# Side-chain changes in a nanobody against a Flavobacterium response regulator

A phenylalanine on a helix sits at the centre of the site studied here, on a two-component response regulator from Flavobacterium. The binder is a nanobody (VHH), numbered sequentially along its chain. All structures and outcomes below are computed predictions, not measurements.

Target sequence: MIIDDNEIDIFIASHVMLKHSFAENIIKYTDPKEALNYLIINQDDTTALPEVILLDIMMPLMNGFEFMENYEQLNNKIKKHCKVFIVSSTIDKEDLQRAEDDINVVGFQVKPIDHKFINSIS

Starting nanobody: QVQLQESGGGLVQAGGSLRLSCAAAGRTSSIDATGWFRQAPGKEREFVGTMFLGSGKTYYADSVKGRFIISRDNAKNTVYLQMNSLKPEDTAVYYCAAEERLPLPGHIRHYWGQGTQVTVSS

Predicted complex (target, then binder):
């Protein structure tokens, strides 16, 4: 799953992921509330859940950290199934530290997503 | 369901121009974006540029901005890459890539062409 308000960042990331045979299917959301609703509806069905979530920080309606606050309230089944990676256009020391402090966040990556990142998480 | 066919590759002198074509066949009504990637020998496939077909908006990698232009012919279901001021560094296999919107919200499918060789001699 890719959650990013920037359509070109989604296009690049999704093609990199599929080119490396990392993912068979991609779910994309430009609105983090819609992505959260998808997860809420499907939190008990691991066949509908993504194995990897790429979550952008800088989003106008709900930033990536606000998304993680709502994600924390979901059941343990989804939190064990999904691997959440925070992605950012730039390295911000406070954002990096906040991502590292979240138990549900597996990693932090600077855009654009590349083959090195995909290889590191497969 | 969707087949992409690239054409227009070949050998060209540095400073020259070339136009690539990406013809889409099959069920093309749900294709939201068509773009170009390239892969030089021994390197990873990299983003070149894309057009979002609904808005007509285009995006380019920094390495090709101002030299490459994406256009379309809706009557032929074809997207073009006009490559100007070519450099030896532009030598690569060029791949057409398309994103299909699926009926389930957020779900997408991707298609790749087979690639066309572009060689820029000094």
């Amino acid at each position: 799953m890719i959650i990013d308000d920037n359509e070109i960042d989604i296009f690049i990331a999704s093609h990199v992921m599929l080119k490396h045979s990392f993912a068979e299917n991609i779910i994309k959301y430009t609105d983090p509330k819609e992505a959260l609703n998808y997860l809420i509806i499907n939190q008990d069905d691991t066949t509908a859940l993504p194995e990897v979530i790429l979550l952008d920080i800088m989003m106008p309606l709900m930033n990536g950290f606000e998304f993680m606050e709502n994600y924390e309230q979901l059941n343990n089944k989804i939190k064990k199934h999904c691997k959440v990676f925070i992605v950012s256009s730039t390295i911000d020391k406070e954002d990096l530290q906040r991502a590292e402090d979240d138990i549900n966040v597996v990693g932090f990556q600077v855009k654009p997503i590349d083959h090195k990142f995909i290889n590191s998480i497969s | 369901q969707v087949q992409l066919q690239e054409s227009g590759g070949g050998l060209v002198q540095a400073g020259g121009s070339l136009r690539l074509s990406c013809a889409a066949a099959g069920r093309t009504s749900s294709i939201d974006a068509t773009g170009w990637f390239r892969q030089a020998p021994g390197k990873e496939r990299e983003f070149v540029g894309t057009m979002f077909l609904g808005s007509g908006k285009t995006y380019y990698a920094d390495s090709v901005k101002g030299r490459f232009i994406i256009s379309r012919d809706n009557a032929k279901n074809t997207v073009y890459l006009q490559m100007n001021s070519l450099k030896p560094e532009d030598t690569a296999v060029y791949y057409c890539a398309a994103e299909e919107r699926l009926p389930l919200p957020g779900h997408i499918r991707h298609y790749w062409g087979q690639g066309t060789q572009v060689t820029v001699s000094s």

In the starting model, the binder's Ala33, Phe37, Phe47, Thr50 and Glu99 surround that phenylalanine, target Phe11. CDR2 meets Glu7 and Ile8 on the same helix, while CDR3 forms backbone hydrogen bonds with a target strand at Ile26 and Lys28. Every change below is made in the binder.

## 1. Tyr59→Trp

Tyr59→Trp appears detrimental to predicted binding. In CDR2, the tyrosine packs against target Ile8 and hydrogen-bonds to target Glu7. Tryptophan keeps the packing but loses the bond, suggesting that a larger ring is no substitute for a well-placed hydroxyl. The starting design stays.

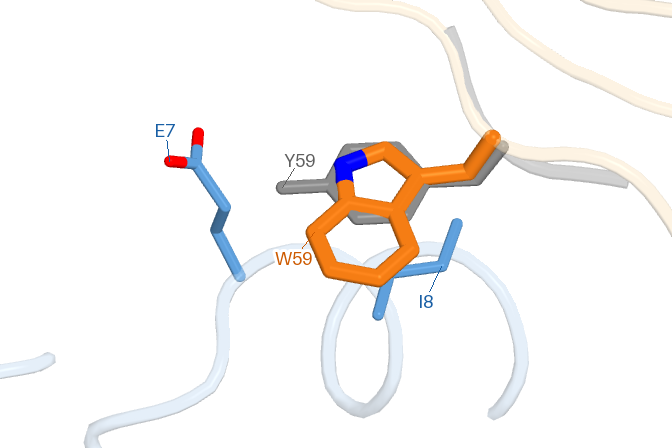
Tyr59→Trp beside target Glu7 and Ile8, with the old side chain in gray, the new one in orange and target residues in blue. Dashes in these pictures mark polar contacts in a single prediction; the text goes by what most predictions agree on, which may be fewer bonds.

## 2. Leu104→Arg

Judged against the starting design, the Leu104→Arg variant's predicted hold is neither firmer nor looser. This CDR3 leucine has no consistent target contact, whereas arginine reaches a hydrogen bond with target Tyr38. The bond may only repay the cost of ordering a flexible side chain. The change is not kept.

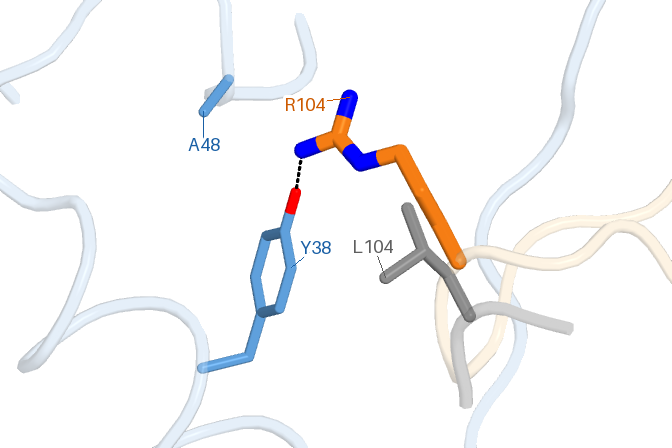
Leu104→Arg with target Tyr38 and Ala48.

## 3. Tyr59→Asn

For Tyr59→Asn, the computed call is worse, and no reliable binding pose emerges. Asparagine can donate hydrogen bonds, but it is probably too short to replace a ring that covers target Ile8 while reaching Glu7. Tyr59 stays.

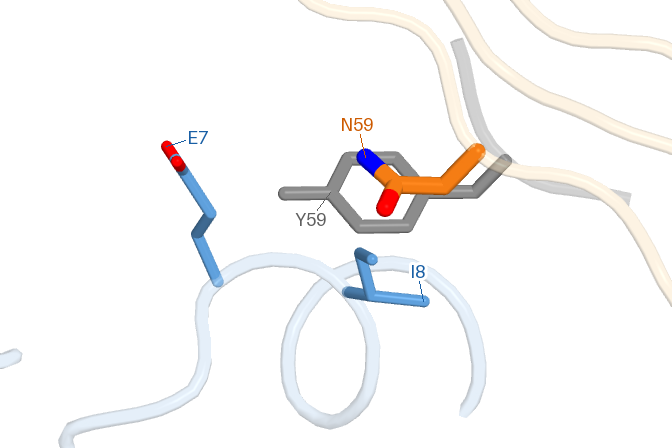
Tyr59→Asn with target Glu7 and Ile8.

## 4. Thr50→Val/Leu104→Arg/Gly106→Asn/Arg109→Ser

With Thr50→Val/Leu104→Arg/Gly106→Asn/Arg109→Ser, predicted binding is sharply up. In CDR3, Asn106 keeps glycine's main-chain hydrogen bond with target Lys28, adds a side-chain bond to that residue's backbone, and packs against target Tyr29. Arg104 again bonds to target Tyr38, and Ser109 grazes target Leu18 and Glu24, where arginine had no stable contact. In CDR2, Val50 touches target Phe11 as threonine did, while Tyr59 loses its bond to target Glu7.

Firmer attachment to the strand is a plausible explanation, but no single change can be credited, and Arg104 alone made no difference. This becomes the best design so far, with all four changes carried forward.

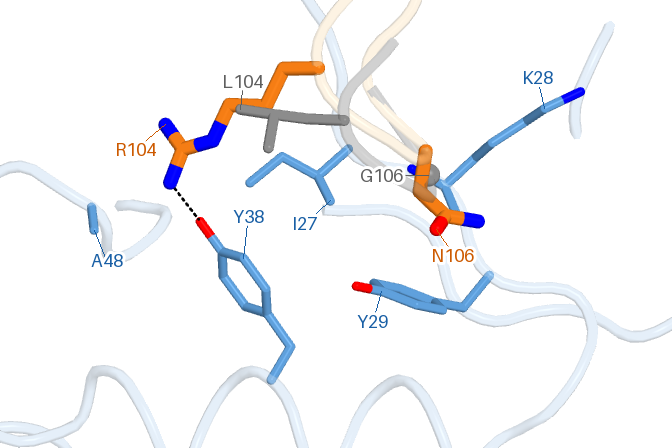
Gly106→Asn and Leu104→Arg with target Ile27, Lys28, Tyr29 and Tyr38.

## 5. Tyr59→Ile/Ala97→Tyr/Glu99→Arg/Ser109→Arg

After Tyr59→Ile/Ala97→Tyr/Glu99→Arg/Ser109→Arg, the binder is predicted to bind far more loosely, with no dependable pose. Glu99 in CDR3 had formed a salt bridge with target Lys28, which arginine would be expected to repel. Tyrosine at 97 may also crowd target Phe11 and His15, which alanine only brushed. These effects cannot be separated from the other two changes, and none is kept.

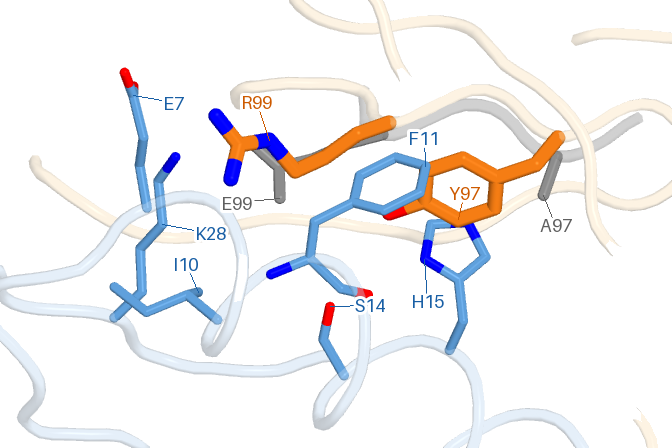
Glu99→Arg and Ala97→Tyr, laid onto the earlier design's pose, with target Glu7, Phe11, His15 and Lys28.

## 6. Asn106→Arg

Following Asn106→Arg, modelled binding is greatly reduced. Arginine keeps the main-chain bond to target Lys28 and the packing on Tyr29, and even gains a salt bridge with target Glu34. It loses asparagine's side-chain bond to the Lys28 backbone, however, and the new charge pair seems a poor exchange for that close fit. Asn106 stays.

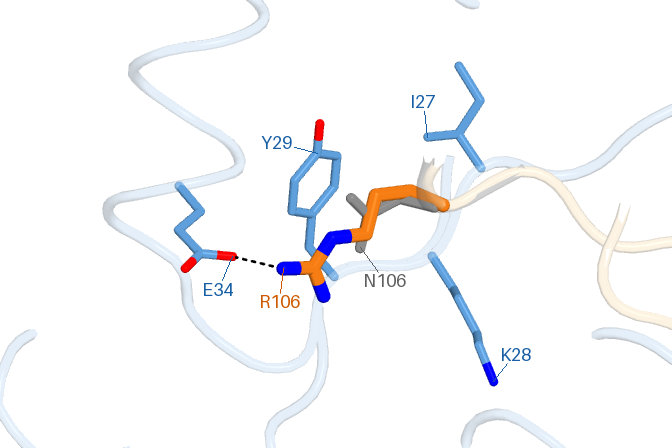
Asn106→Arg with target Lys28, Tyr29 and Glu34.

## 7. Phe52→Gln/Tyr59→Glu/Ile108→Phe/Ser109→Ala

Phe52→Gln/Tyr59→Glu/Ile108→Phe/Ser109→Ala appears detrimental in the prediction. In CDR2, Gln52 gives up phenylalanine's packing on target Glu7 and Ile8, and Glu59 still touches Ile8 but brings a negative charge to the Glu7 region. In CDR3, Phe108 keeps the backbone bond to target Ile26 but no longer packs against it, while Ala109 only skims target Asn25. Lost packing may outweigh the contacts gained elsewhere, though no one change can be blamed. The set is dropped.

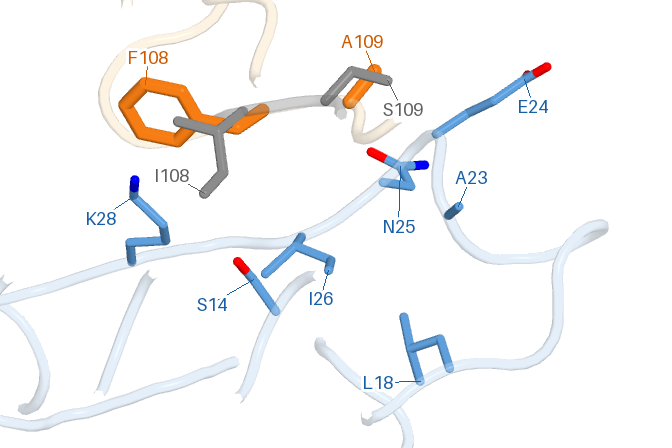
Ile108→Phe and Ser109→Ala with target Leu18, Glu24, Asn25, Ile26 and Lys28.

## 8. Asn106→Glu

Against the best design so far, the Asn106→Glu variant's predicted hold is much looser, and its placement is uncertain. A glutamate might seem a good partner for target Lys28, but asparagine's bonds are to that residue's backbone. The longer carboxylate side chain cannot donate a hydrogen bond as the amide can. The change is not kept.

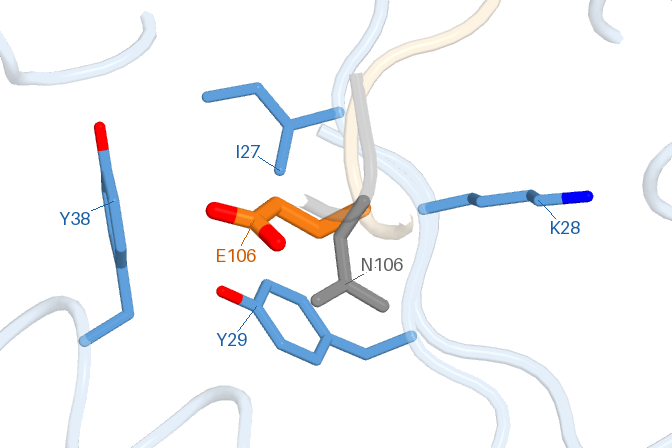
Asn106→Glu with target Ile27, Lys28, Tyr29 and Tyr38.

## 9. Leu102→Asn

The computed call on Leu102→Asn is worse. This CDR3 leucine rests against Asn25 in a target loop, while asparagine makes no lasting contact. A nonpolar side chain can evidently be useful beside a polar residue, perhaps by covering it or supporting the binder's loop. Leu102 stays.

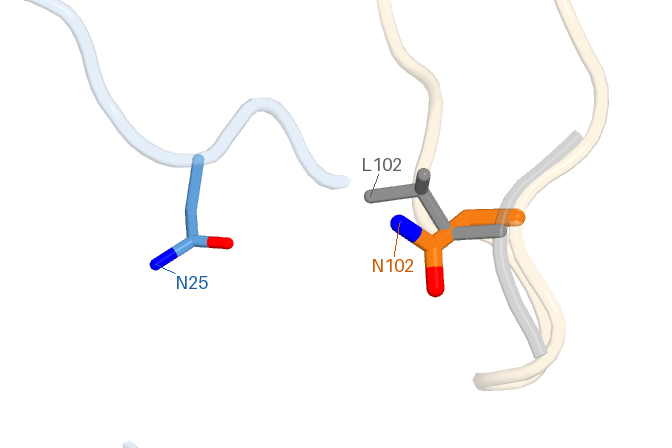
Leu102→Asn with target Asn25.

## 10. Asn106→Pro

For Asn106→Pro, predicted binding is steeply down, with no convincing pose. Proline has neither a backbone NH nor a side-chain amide, and its ring restricts the main chain. It probably disrupts the pairing with target Lys28, and it is not kept.

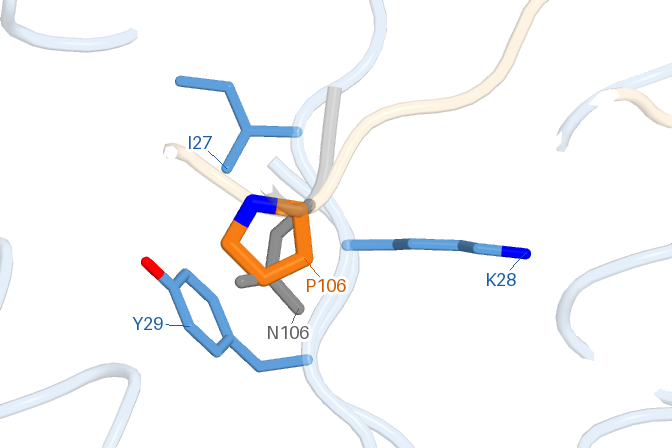
Asn106→Pro with target Ile27, Lys28 and Tyr29.

## 11. Gly54→Ser

After Gly54→Ser, the binder is expected to bind more tightly. Neither residue makes a consistent target contact at this CDR2 position, so the contacts do not explain the gain. Serine may make the loop less flexible. The variant becomes the best design so far.

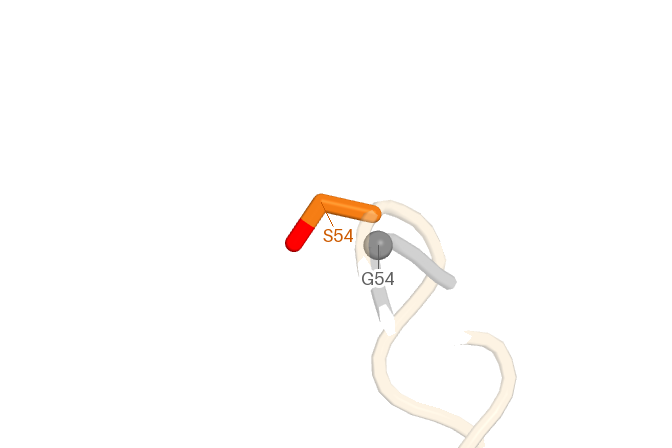
Gly54→Ser, with no target residue close enough to be drawn.

## 12. Val50→Thr

Following Val50→Thr, which restores the starting residue, predicted binding is enhanced. Valine packs against target Phe11, whereas threonine now touches both Phe11 and Ile8, and the bond from binder Tyr59 to target Glu7 returns. The two side chains are similar in shape, so the hydroxyl may subtly adjust how CDR2 sits on the helix. Valine was therefore probably not the source of candidate 4's gain. This is now the best design so far.

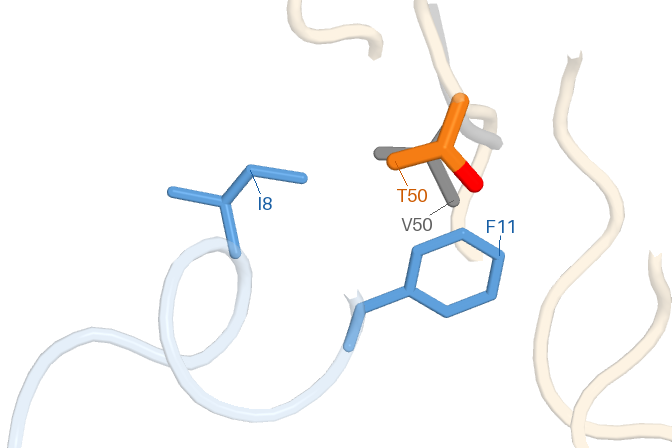
Val50→Thr with target Ile8 and Phe11.

## 13. Asn106→Gln

Asn106→Gln appears highly detrimental to predicted binding, leaving no reliable pose. Glutamine offers the same amide, one methylene farther out. Together with the arginine and glutamate results, this suggests that bonding to the backbone of target Lys28 depends on reach as well as chemistry. Asn106 stays.

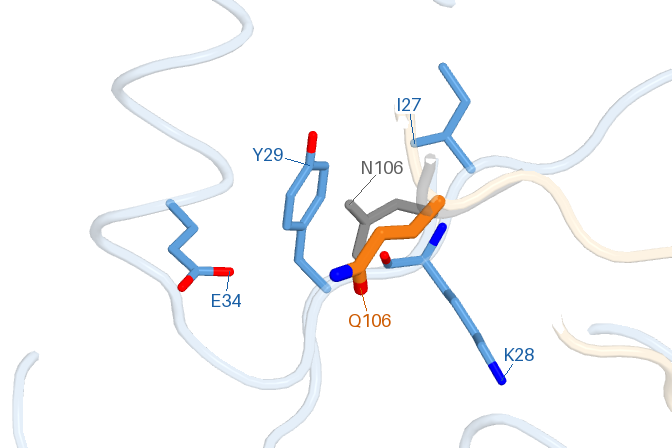
Asn106→Gln with target Ile27, Lys28, Tyr29 and Glu34.

## 14. Thr50→Asn/Tyr59→Leu/Leu102→Gly/Ser109→Glu

The Thr50→Asn/Tyr59→Leu/Leu102→Gly/Ser109→Glu variant's modelled hold is far looser than that of the best design so far, and no pose is well supported. Asn50 is more polar beside target Ile8 and Phe11, Leu59 cannot bond to target Glu7, and Gly102 has no side chain to meet target Asn25. Glu109 could also repel target Glu24. Any of these may contribute, and none is kept.

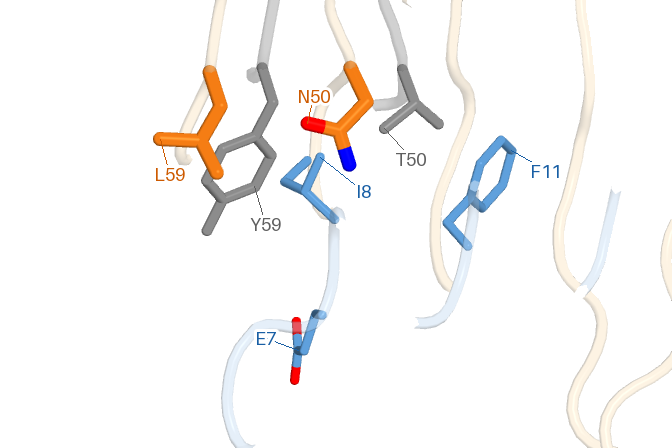
Tyr59→Leu and Thr50→Asn with target Glu7, Ile8 and Phe11.

## 15. Ala33→Ile/Lys57→Asn/Tyr59→Val/Ala97→Ser

For Ala33→Ile/Lys57→Asn/Tyr59→Val/Ala97→Ser, the computed call is much worse. Val59 still packs on target Ile8 but cannot bond to Glu7, and Asn57 loses lysine's faint contact with that glutamate. Ile33 in CDR1 touches target Phe11 as alanine did, and Ser97 merely brushes it, but binder Thr50 loses its packing there. The helix may be seated less well, although the responsible change is not isolated. The set is dropped.

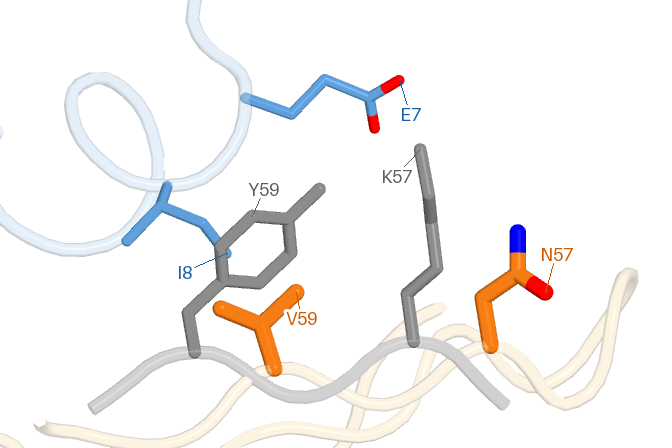
Tyr59→Val and Lys57→Asn with target Glu7 and Ile8.

## 16. Gly35→Tyr

With Gly35→Tyr, predicted binding is far down. This CDR1 glycine hardly contacts target Phe11, while tyrosine packs directly against it. However, binder Ala33 loses Phe11, Phe37 loses target His15, and Glu44 loses its bond to the backbone of target His115. Binder Glu99 also comes close to the like-charged target Glu7. The glycine probably leaves room for Phe11, and filling that room shifts the interface. Gly35 stays.

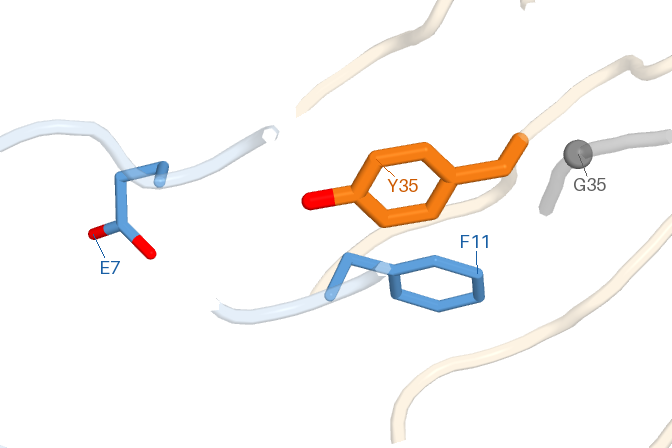
Gly35→Tyr with target Glu7 and Phe11.

## 17. Ile108→Thr

After Ile108→Thr, the binder is predicted to bind more loosely. Threonine keeps the backbone bond to target Ile26 and the contact with Lys28, but loses the packing against Ile26, as phenylalanine did in candidate 7. New contacts elsewhere, including hydrogen bonds to target His15 and His115, do not compensate. Isoleucine's nonpolar shape seems to suit this strand, and it is retained.

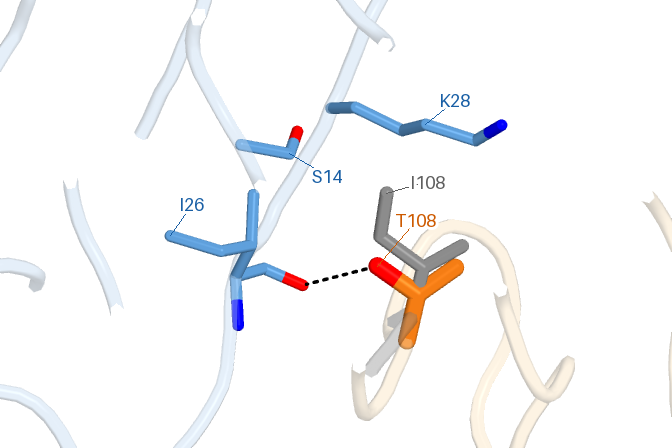
Ile108→Thr with target Ser14, Ile26 and Lys28.

## 18. Tyr59→Leu/Leu102→Thr/Asn106→Tyr/His110→Trp

Following Tyr59→Leu/Leu102→Thr/Asn106→Tyr/His110→Trp, modelled binding is greatly reduced and no credible pose remains. His110 in CDR3 had hydrogen-bonded to target Ser14 while packing against Phe11, His15 and Leu18, a niche that may be too small for tryptophan. The other three positions have each proved sensitive alone, so the loss cannot be assigned to Trp110. None of the changes is kept.

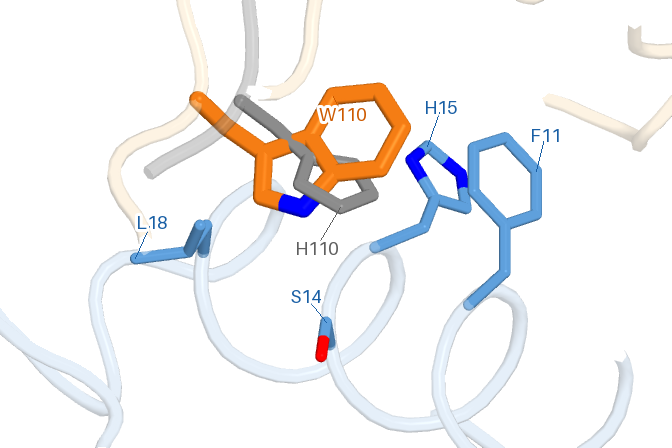
His110→Trp with target Phe11, Ser14, His15 and Leu18.

## The final design and what the target favors

The best design overall is candidate 12, which carries Gly54→Ser/Leu104→Arg/Gly106→Asn/Arg109→Ser. It is predicted to bind far better than the starting nanobody, with a confidently modelled interface.

Final nanobody: QVQLQESGGGLVQAGGSLRLSCAAAGRTSSIDATGWFRQAPGKEREFVGTMFLSSGKTYYADSVKGRFIISRDNAKNTVYLQMNSLKPEDTAVYYCAAEERLPRPNHISHYWGQGTQVTVSS

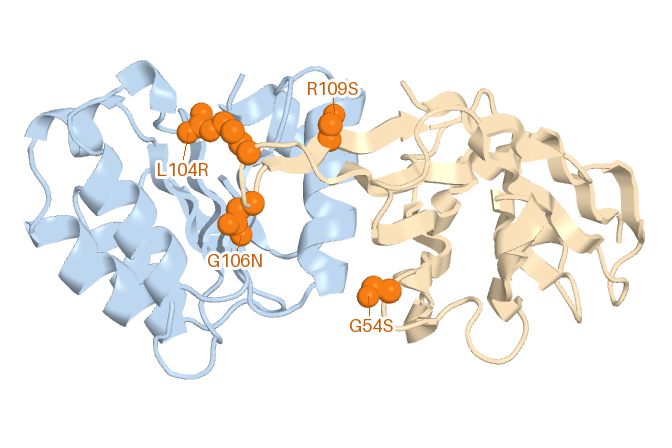
The whole final complex, with the target in pale blue, the binder in pale orange and the side chains that differ from the start as orange spheres.

At the target helix, the predictions favor leaving room for Phe11, with binder Gly35 and Thr50 beside it. The binder's Ala33, Phe37, Phe47 and His110 also surround that ring, though none was tested alone. At binder position 59 they favor tyrosine, which both covers target Ile8 and bonds to Glu7. Serine is preferred to glycine at binder position 54, despite making no steady contact.

Along the target strand, the predictions favor backbone pairing supported by closely fitting CDR3 side chains: the short amide of Asn106 at target Lys28 and Tyr29, and nonpolar Ile108 at target Ile26. Nearby, binder Leu102 covers target Asn25. Binder Glu99 keeps its salt bridge with target Lys28 in the final model, although its separate contribution is unknown.

The predictions disfavor longer side chains or proline at binder position 106, bulk at 35, replacement of Tyr59, and smaller polar residues at 102 or 108. An added contact is not enough in itself: Arg106 and Tyr35 each make one while disturbing the existing fit, and both are predicted to bind much more weakly.